# Substitutions in a nanobody against a bacterial DUF1934 protein

The target was a bacterial DUF1934 domain-containing protein.

Target sequence: MSQPSGQQVPVKLHVTTHIYNGKNKESIEWIGFGQYLEKDTSKYIKYEEIIEEGTIKTIIKITEKEGLILRSGAVKMRLPFLINKQKVGSYESPYGVFQLVTDTKRLALEVEQQATTGSLDILYDLKMQGSNNGTYHMTISFKEETE

Starting nanobody, numbered sequentially along the chain: EVQLQASGGGLVQAGGSLRLSCAASGRTSSTYPMAWFRQAPGKEREFVTAINWSSGNTSYTDSVKGRFTISRDNAKNTVYLEMNSLKPEDTAVYYCATSSPGRTIIGGIPLLPNYWGQGTQVTVSS

All structures and binding outcomes described here were predicted by computation rather than measured.

## Design 1: L112E

Leu112 in the nanobody's CDR3, which lay against the target's Glu53, Val75 and Pro94, became glutamate. By the model, this design was less likely to bind, so the starting sequence remained the working design. No reliable pose emerged, but a carboxylate would probably have suited neither the nonpolar patch nor the neighbouring acid.

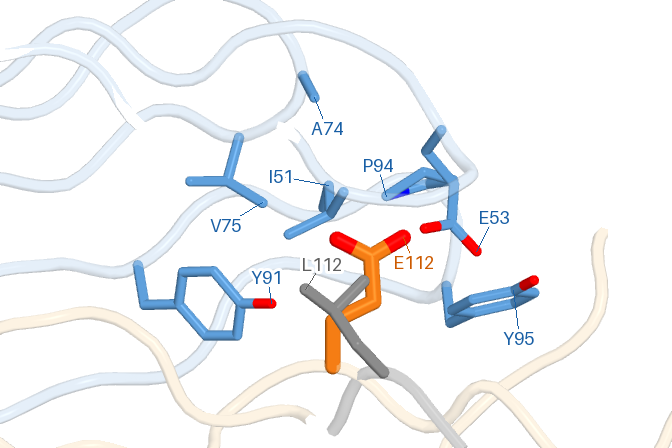
L112E near target Glu53, Val75 and Pro94, with the old side chain gray, the new one orange and target residues blue. In every panel, a dashed line is a polar contact in that particular model; the text counts only contacts that most of the models share.

## Design 2: S55R

Arginine replaced CDR2's Ser55, which only grazed the target's Asn21. The model rated binding less likely, and serine was kept. The complex could not be placed with confidence, so crowding by the long, charged side chain was only a guess at the cause.

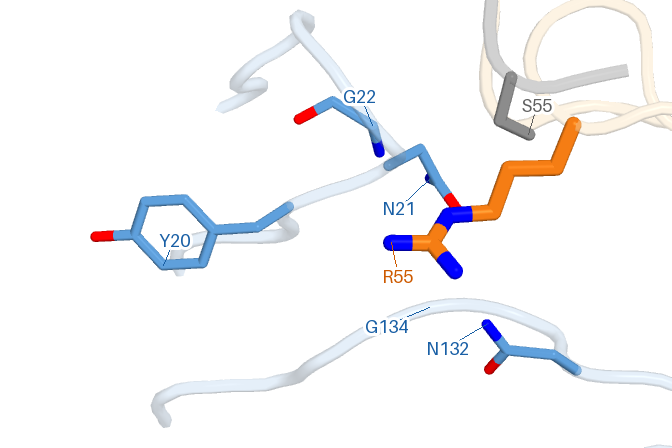
S55R beside target Tyr20, Asn21 and Gly22.

## Design 3: G108A

Gly108 in CDR3, in faint contact with the target's Ile19 and Glu26, became alanine. The result was far more likely to bind, by the model, and became the working design.

Ala108 rested against the target's Tyr136. In CDR1, Ser29 gained a hydrogen bond to target Glu26, while Ser30 and Thr31 settled against target Asn24 and Ile19, respectively. CDR3's Ile105 left target Ile56. Alanine restricts the backbone more than glycine does, so the methyl group may have both supplied a contact and favored a different seating of the loop.

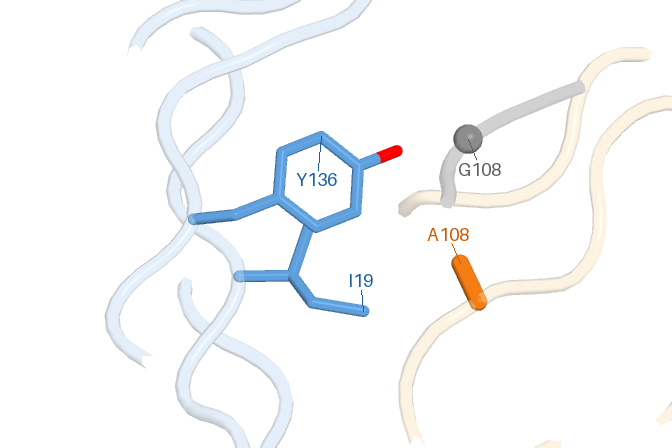
G108A with target Ile19 and Tyr136, the old binder superimposed on the new pose.

## Design 4: I105W and A108G

Two CDR3 positions changed together. Ile105, now just brushing the target's Ile28 and Glu49, became tryptophan, and Ala108, against target Tyr136, reverted to glycine. Binding became far less likely in the model, and both substitutions were discarded.

Trp105 scarcely reached target Ile28, and Gly108 made a backbone hydrogen bond to target Tyr136 in place of the packing. The nanobody's Ser29, Ser30 and Ser55 also lost contacts. Removing alanine plausibly undid the earlier gain, although any cost of tryptophan could not be separated from it.

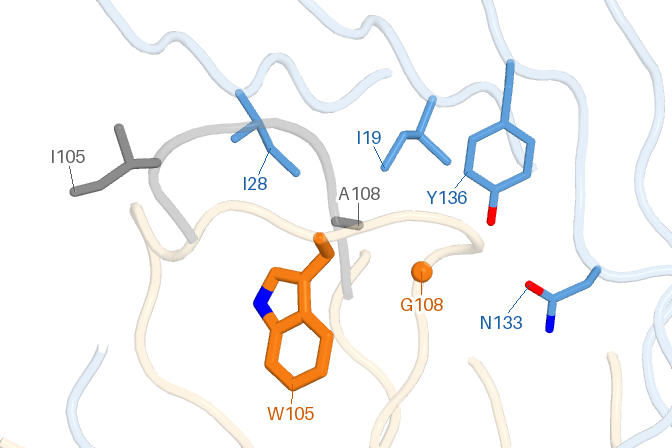
I105W and A108G with target Ile28 and Tyr136, the old binder superimposed on the new pose.

## Design 5: S55E

CDR2's Ser55, which hydrogen-bonded to the target's Asn21 in the working design, became glutamate. The model judged this version less likely to bind, and it was dropped. Glu55 lay along target Asn21 and Gly22 and hydrogen-bonded to the Gly22 backbone, so the contacts did not explain the decline. Since arginine had also fared poorly, the position seemed to prefer a small, neutral side chain.

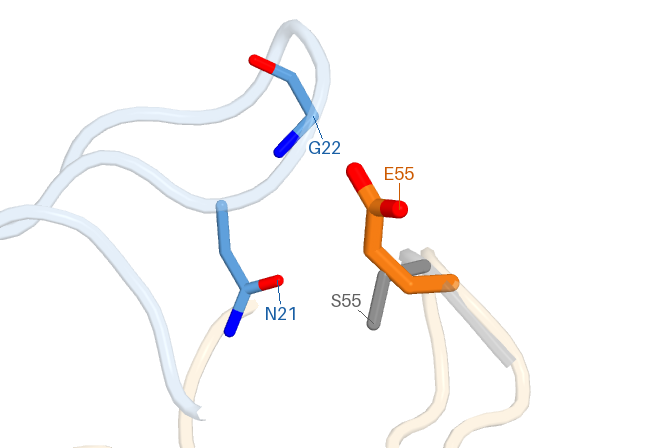
S55E next to target Asn21 and Gly22.

## Design 6: S59F and I105N

Phenylalanine replaced CDR2's Ser59, which skimmed the target's Met128 and Ser131, and asparagine replaced CDR3's Ile105, loosely touching target Ile28 and Glu49. Together they made the nanobody more likely to bind, by the model, and both entered the working design.

Phe59 spread across target Met128, Ser131, Asn132 and Asn133. Asn105 sat against target Val15 and Ile28, with a hydrogen bond to Thr17 and a backbone hydrogen bond to Arg71. The nanobody's Ile106 moved from target Val15 and Trp30 to Ile56 and Tyr91. Either the broad ring or the new polar contacts could have helped, and this design alone could not apportion the credit.

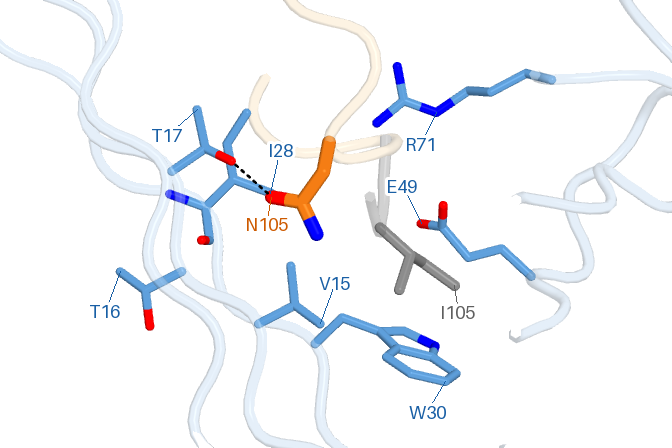
I105N among target Val15, Thr17, Ile28 and Arg71, the old binder superimposed on the new pose.

## Design 7: L112G

CDR3's Leu112, still against the target's Glu53 and Val75, was cut back to glycine. This left the design far less likely to bind in the model, and leucine stayed. There was no dependable pose to inspect. With glutamate and glycine both unfavorable, the simplest inference was that the site needed leucine's nonpolar bulk.

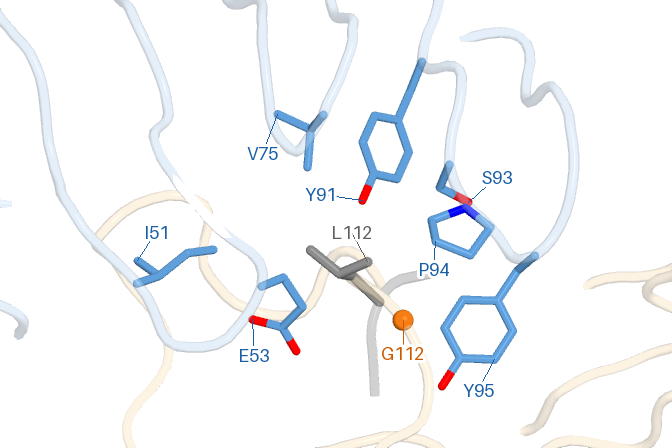
L112G with target Glu53, Val75 and Pro94.

## Design 8: I106F

Ile106 in CDR3, nestled among the target's Ile56, Arg71, Val75 and Tyr91, became phenylalanine. The modelled likelihood of binding fell sharply, and the substitution was rejected.

Phe106 contacted target Arg71 and Met77, and its backbone hydrogen-bonded to target Asn133 and Tyr136. CDR2's Ser54 and Ser55 lost their hydrogen bonds to target Asn21. The ring was probably too large for isoleucine's place, displacing CDR3 and disturbing CDR2.

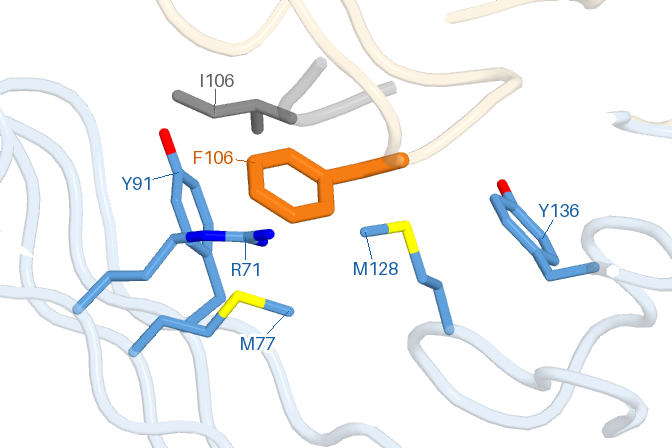
I106F with target Arg71, Met77 and Tyr136, the old binder superimposed on the new pose.

## Design 9: S29Q

Glutamine replaced CDR1's Ser29, by now only marginally in contact with the target's Glu26. The model found binding about as likely as before, and the working design stood. Gln29 merely grazed target Asn24. Hydrogen bonds were gained at the nanobody's Thr31 and Tyr60 and lost at Ser30 and Asn105, suggesting an even trade around a peripheral position.

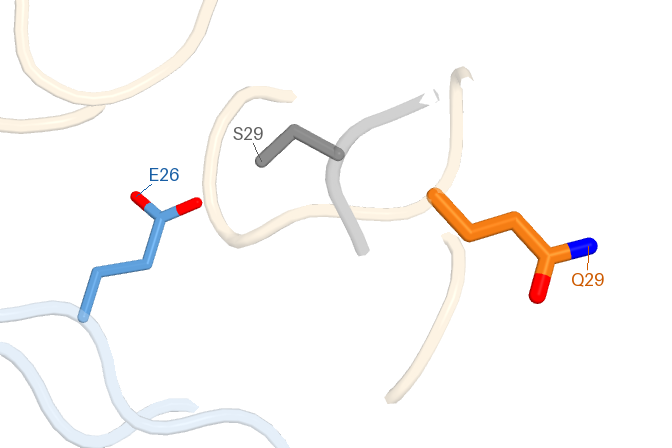
S29Q near target Glu26.

## Design 10: I106V

CDR3's Ile106, against the target's Ile56, Arg71, Val75 and Tyr91, was shortened to valine. The predicted chance of binding was essentially unchanged, and isoleucine was retained. Val106 kept only target Tyr91, while the nanobody's Leu111 gained contact with target Tyr95. Apparently this position tolerated a smaller branched side chain much better than an aromatic one.

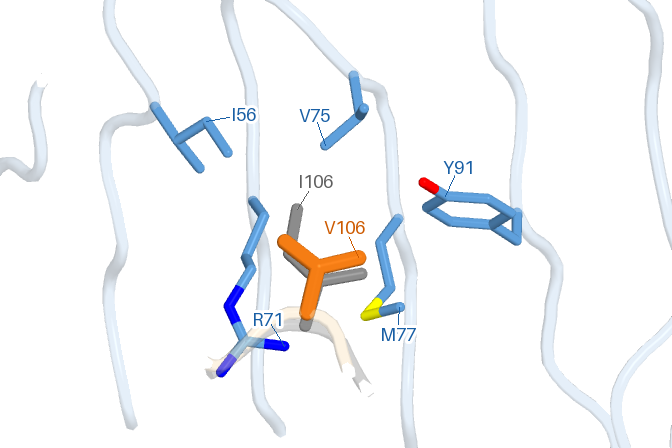
I106V among target Ile56, Arg71, Val75 and Tyr91.

## Design 11: F59I

Isoleucine replaced CDR2's Phe59, which covered the target's Met128, Ser131, Asn132 and Asn133. The design came out less likely to bind, by the model, and was set aside. Ile59 held target Met128 and reached Gln129 but gave up the rest, and the nanobody's Ser55 and Ala108 lost hydrogen bonds. Hydrophobicity alone seemed insufficient, perhaps because a flat ring covered this surface better.

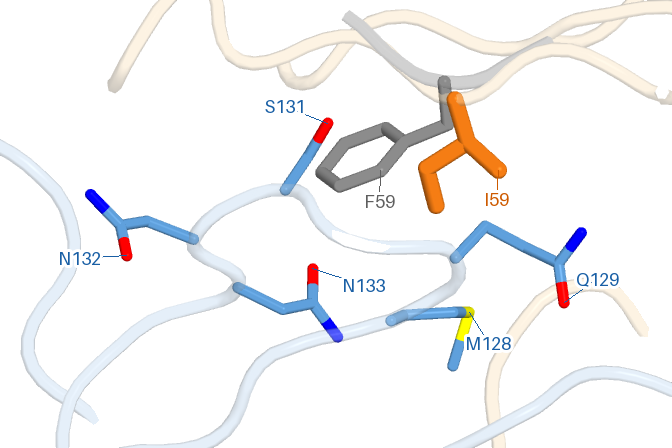
F59I with target Met128, Gln129 and Asn132.

## Design 12: S54M

Ser54 in CDR2, which hydrogen-bonded to the backbone of the target's Asn21 and touched Asn24, became methionine. According to the model, binding was less likely, so serine remained. Met54 still lay against target Asn24 but had no hydroxyl for the backbone bond. That loss probably mattered, along with hydrogen bonds lost at the nanobody's Ser30 and Asn105.

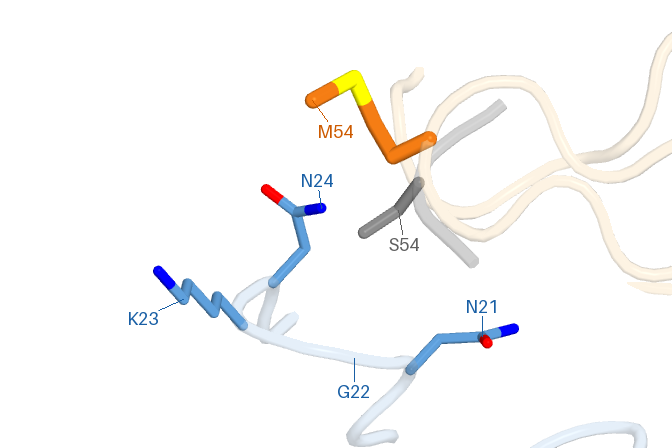
S54M beside target Asn21 and Asn24.

## Design 13: N52G

CDR2's Asn52, only lightly touching the target's Asn21, became glycine. The model made this design far less likely to bind, and it was not carried forward.

Gly52 had no persistent contact with the target. Although CDR3 gained some packing, CDR1's Ser30 lost its hydrogen bond to target Asn24, and Thr31 lost its hold on target Glu26. Asn52 may therefore have supported the surrounding loops, a role its slight direct contact would not reveal.

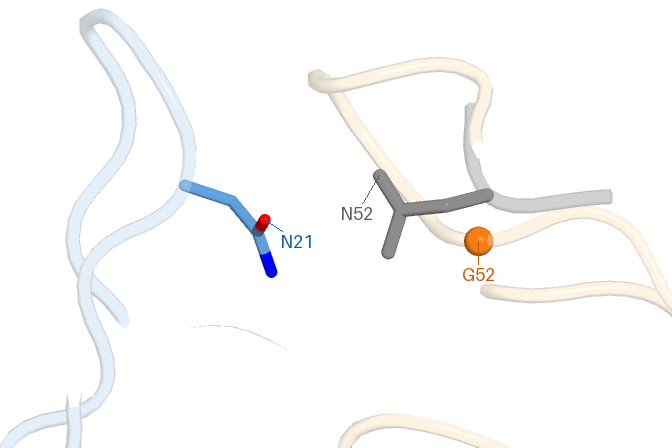
N52G near target Asn21.

## Design 14: F59S

CDR2's Phe59, lying over the target's Met128 and Ser131 to Asn133, reverted to serine while the nanobody kept Asn105. Predicted binding became less likely, and phenylalanine stayed. Ser59 made only glancing contact with target Met128, Gln129 and Ser131, and CDR3's Asn105 and Ala108 lost backbone hydrogen bonds. This reversal isolated a contribution from Phe59, which probably both covered the target and steadied CDR3.

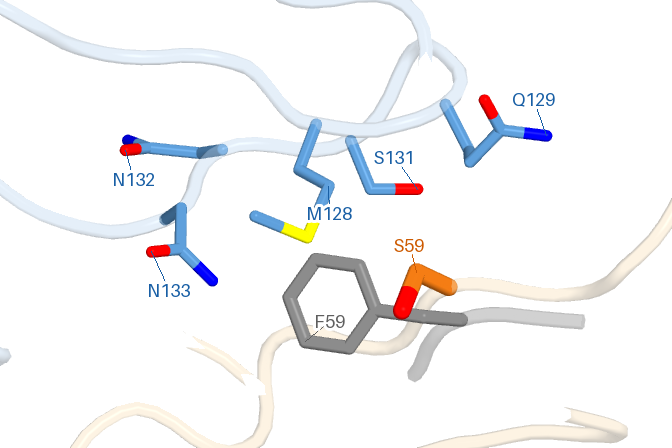
F59S with target Met128, Gln129 and Ser131.

## Design 15: Y32D

Aspartate replaced CDR1's Tyr32, which brushed the target's Glu26 and Ile28. By the model, the nanobody was more likely to bind, and this became the working design.

Asp32 hardly touched target Glu26, and an acid near another acid offered no direct explanation. The nanobody's Thr31 gained contact with target Ile19 and a backbone hydrogen bond to Asn21, while Ser30 now bonded to target Asn24 through its backbone. CDR3's Asn105 and Ile106 lost contacts with target Arg71 and Tyr91, respectively. Removing the bulky ring may have let CDR1 settle more closely.

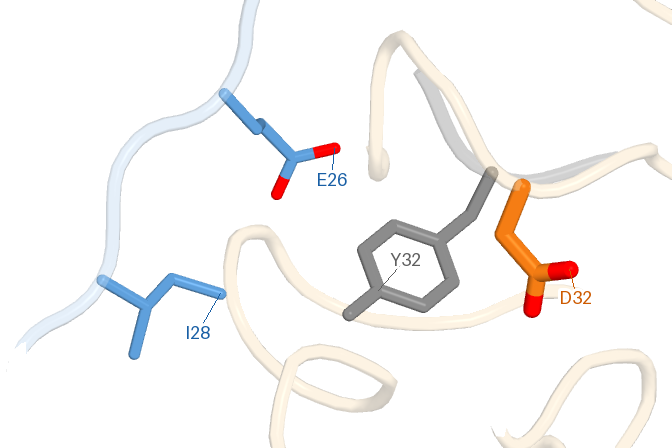
Y32D near target Glu26 and Ile28.

## The best design and what the target favored

Design 15, carrying Y32D, S59F, I105N and G108A, was the best overall. By the model, it was far more likely to bind than the starting nanobody, and its interface was predicted with confidence.

Final sequence: EVQLQASGGGLVQAGGSLRLSCAASGRTSSTDPMAWFRQAPGKEREFVTAINWSSGNTFYTDSVKGRFTISRDNAKNTVYLEMNSLKPEDTAVYYCATSSPGRTNIGAIPLLPNYWGQGTQVTVSS

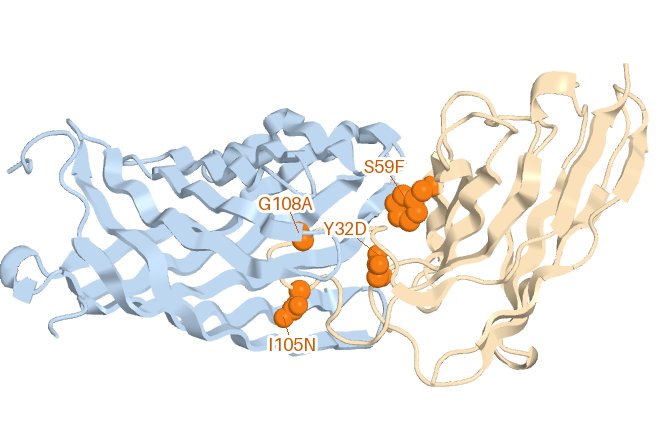
The whole final complex, with the target pale blue, the binder pale orange and side chains that differ from the start as orange spheres.

The predictions favored a largely nonpolar CDR3, with Ile106, Ile109, Pro110, Leu111 and Leu112 covering the target around Ile56, Val75, Met77, Tyr91 and Phe98. Framework residues Phe37, Arg45, Phe47 and Trp116 gathered around target Tyr95, though they were never varied. Among the nanobody residues tried, the model preferred leucine at 112, isoleucine or valine at 106, alanine at 108 against target Tyr136, and phenylalanine at 59 over target Met128. Asparagine at 105 was compatible, but its separate benefit was not established.

Along the target's Asn21 to Glu26 stretch, the predictions favored compact polar residues: the nanobody's Ser30, Thr31 and Ser54 supplied hydrogen bonds, with Asp32, Asn52 and Ser55 preferred nearby and either serine or glutamine accepted at 29. They disfavored glycine at 52, 108 or 112, an acid at 112, phenylalanine at 106, methionine at 54, long charged side chains at 55 and loss of the ring at 59.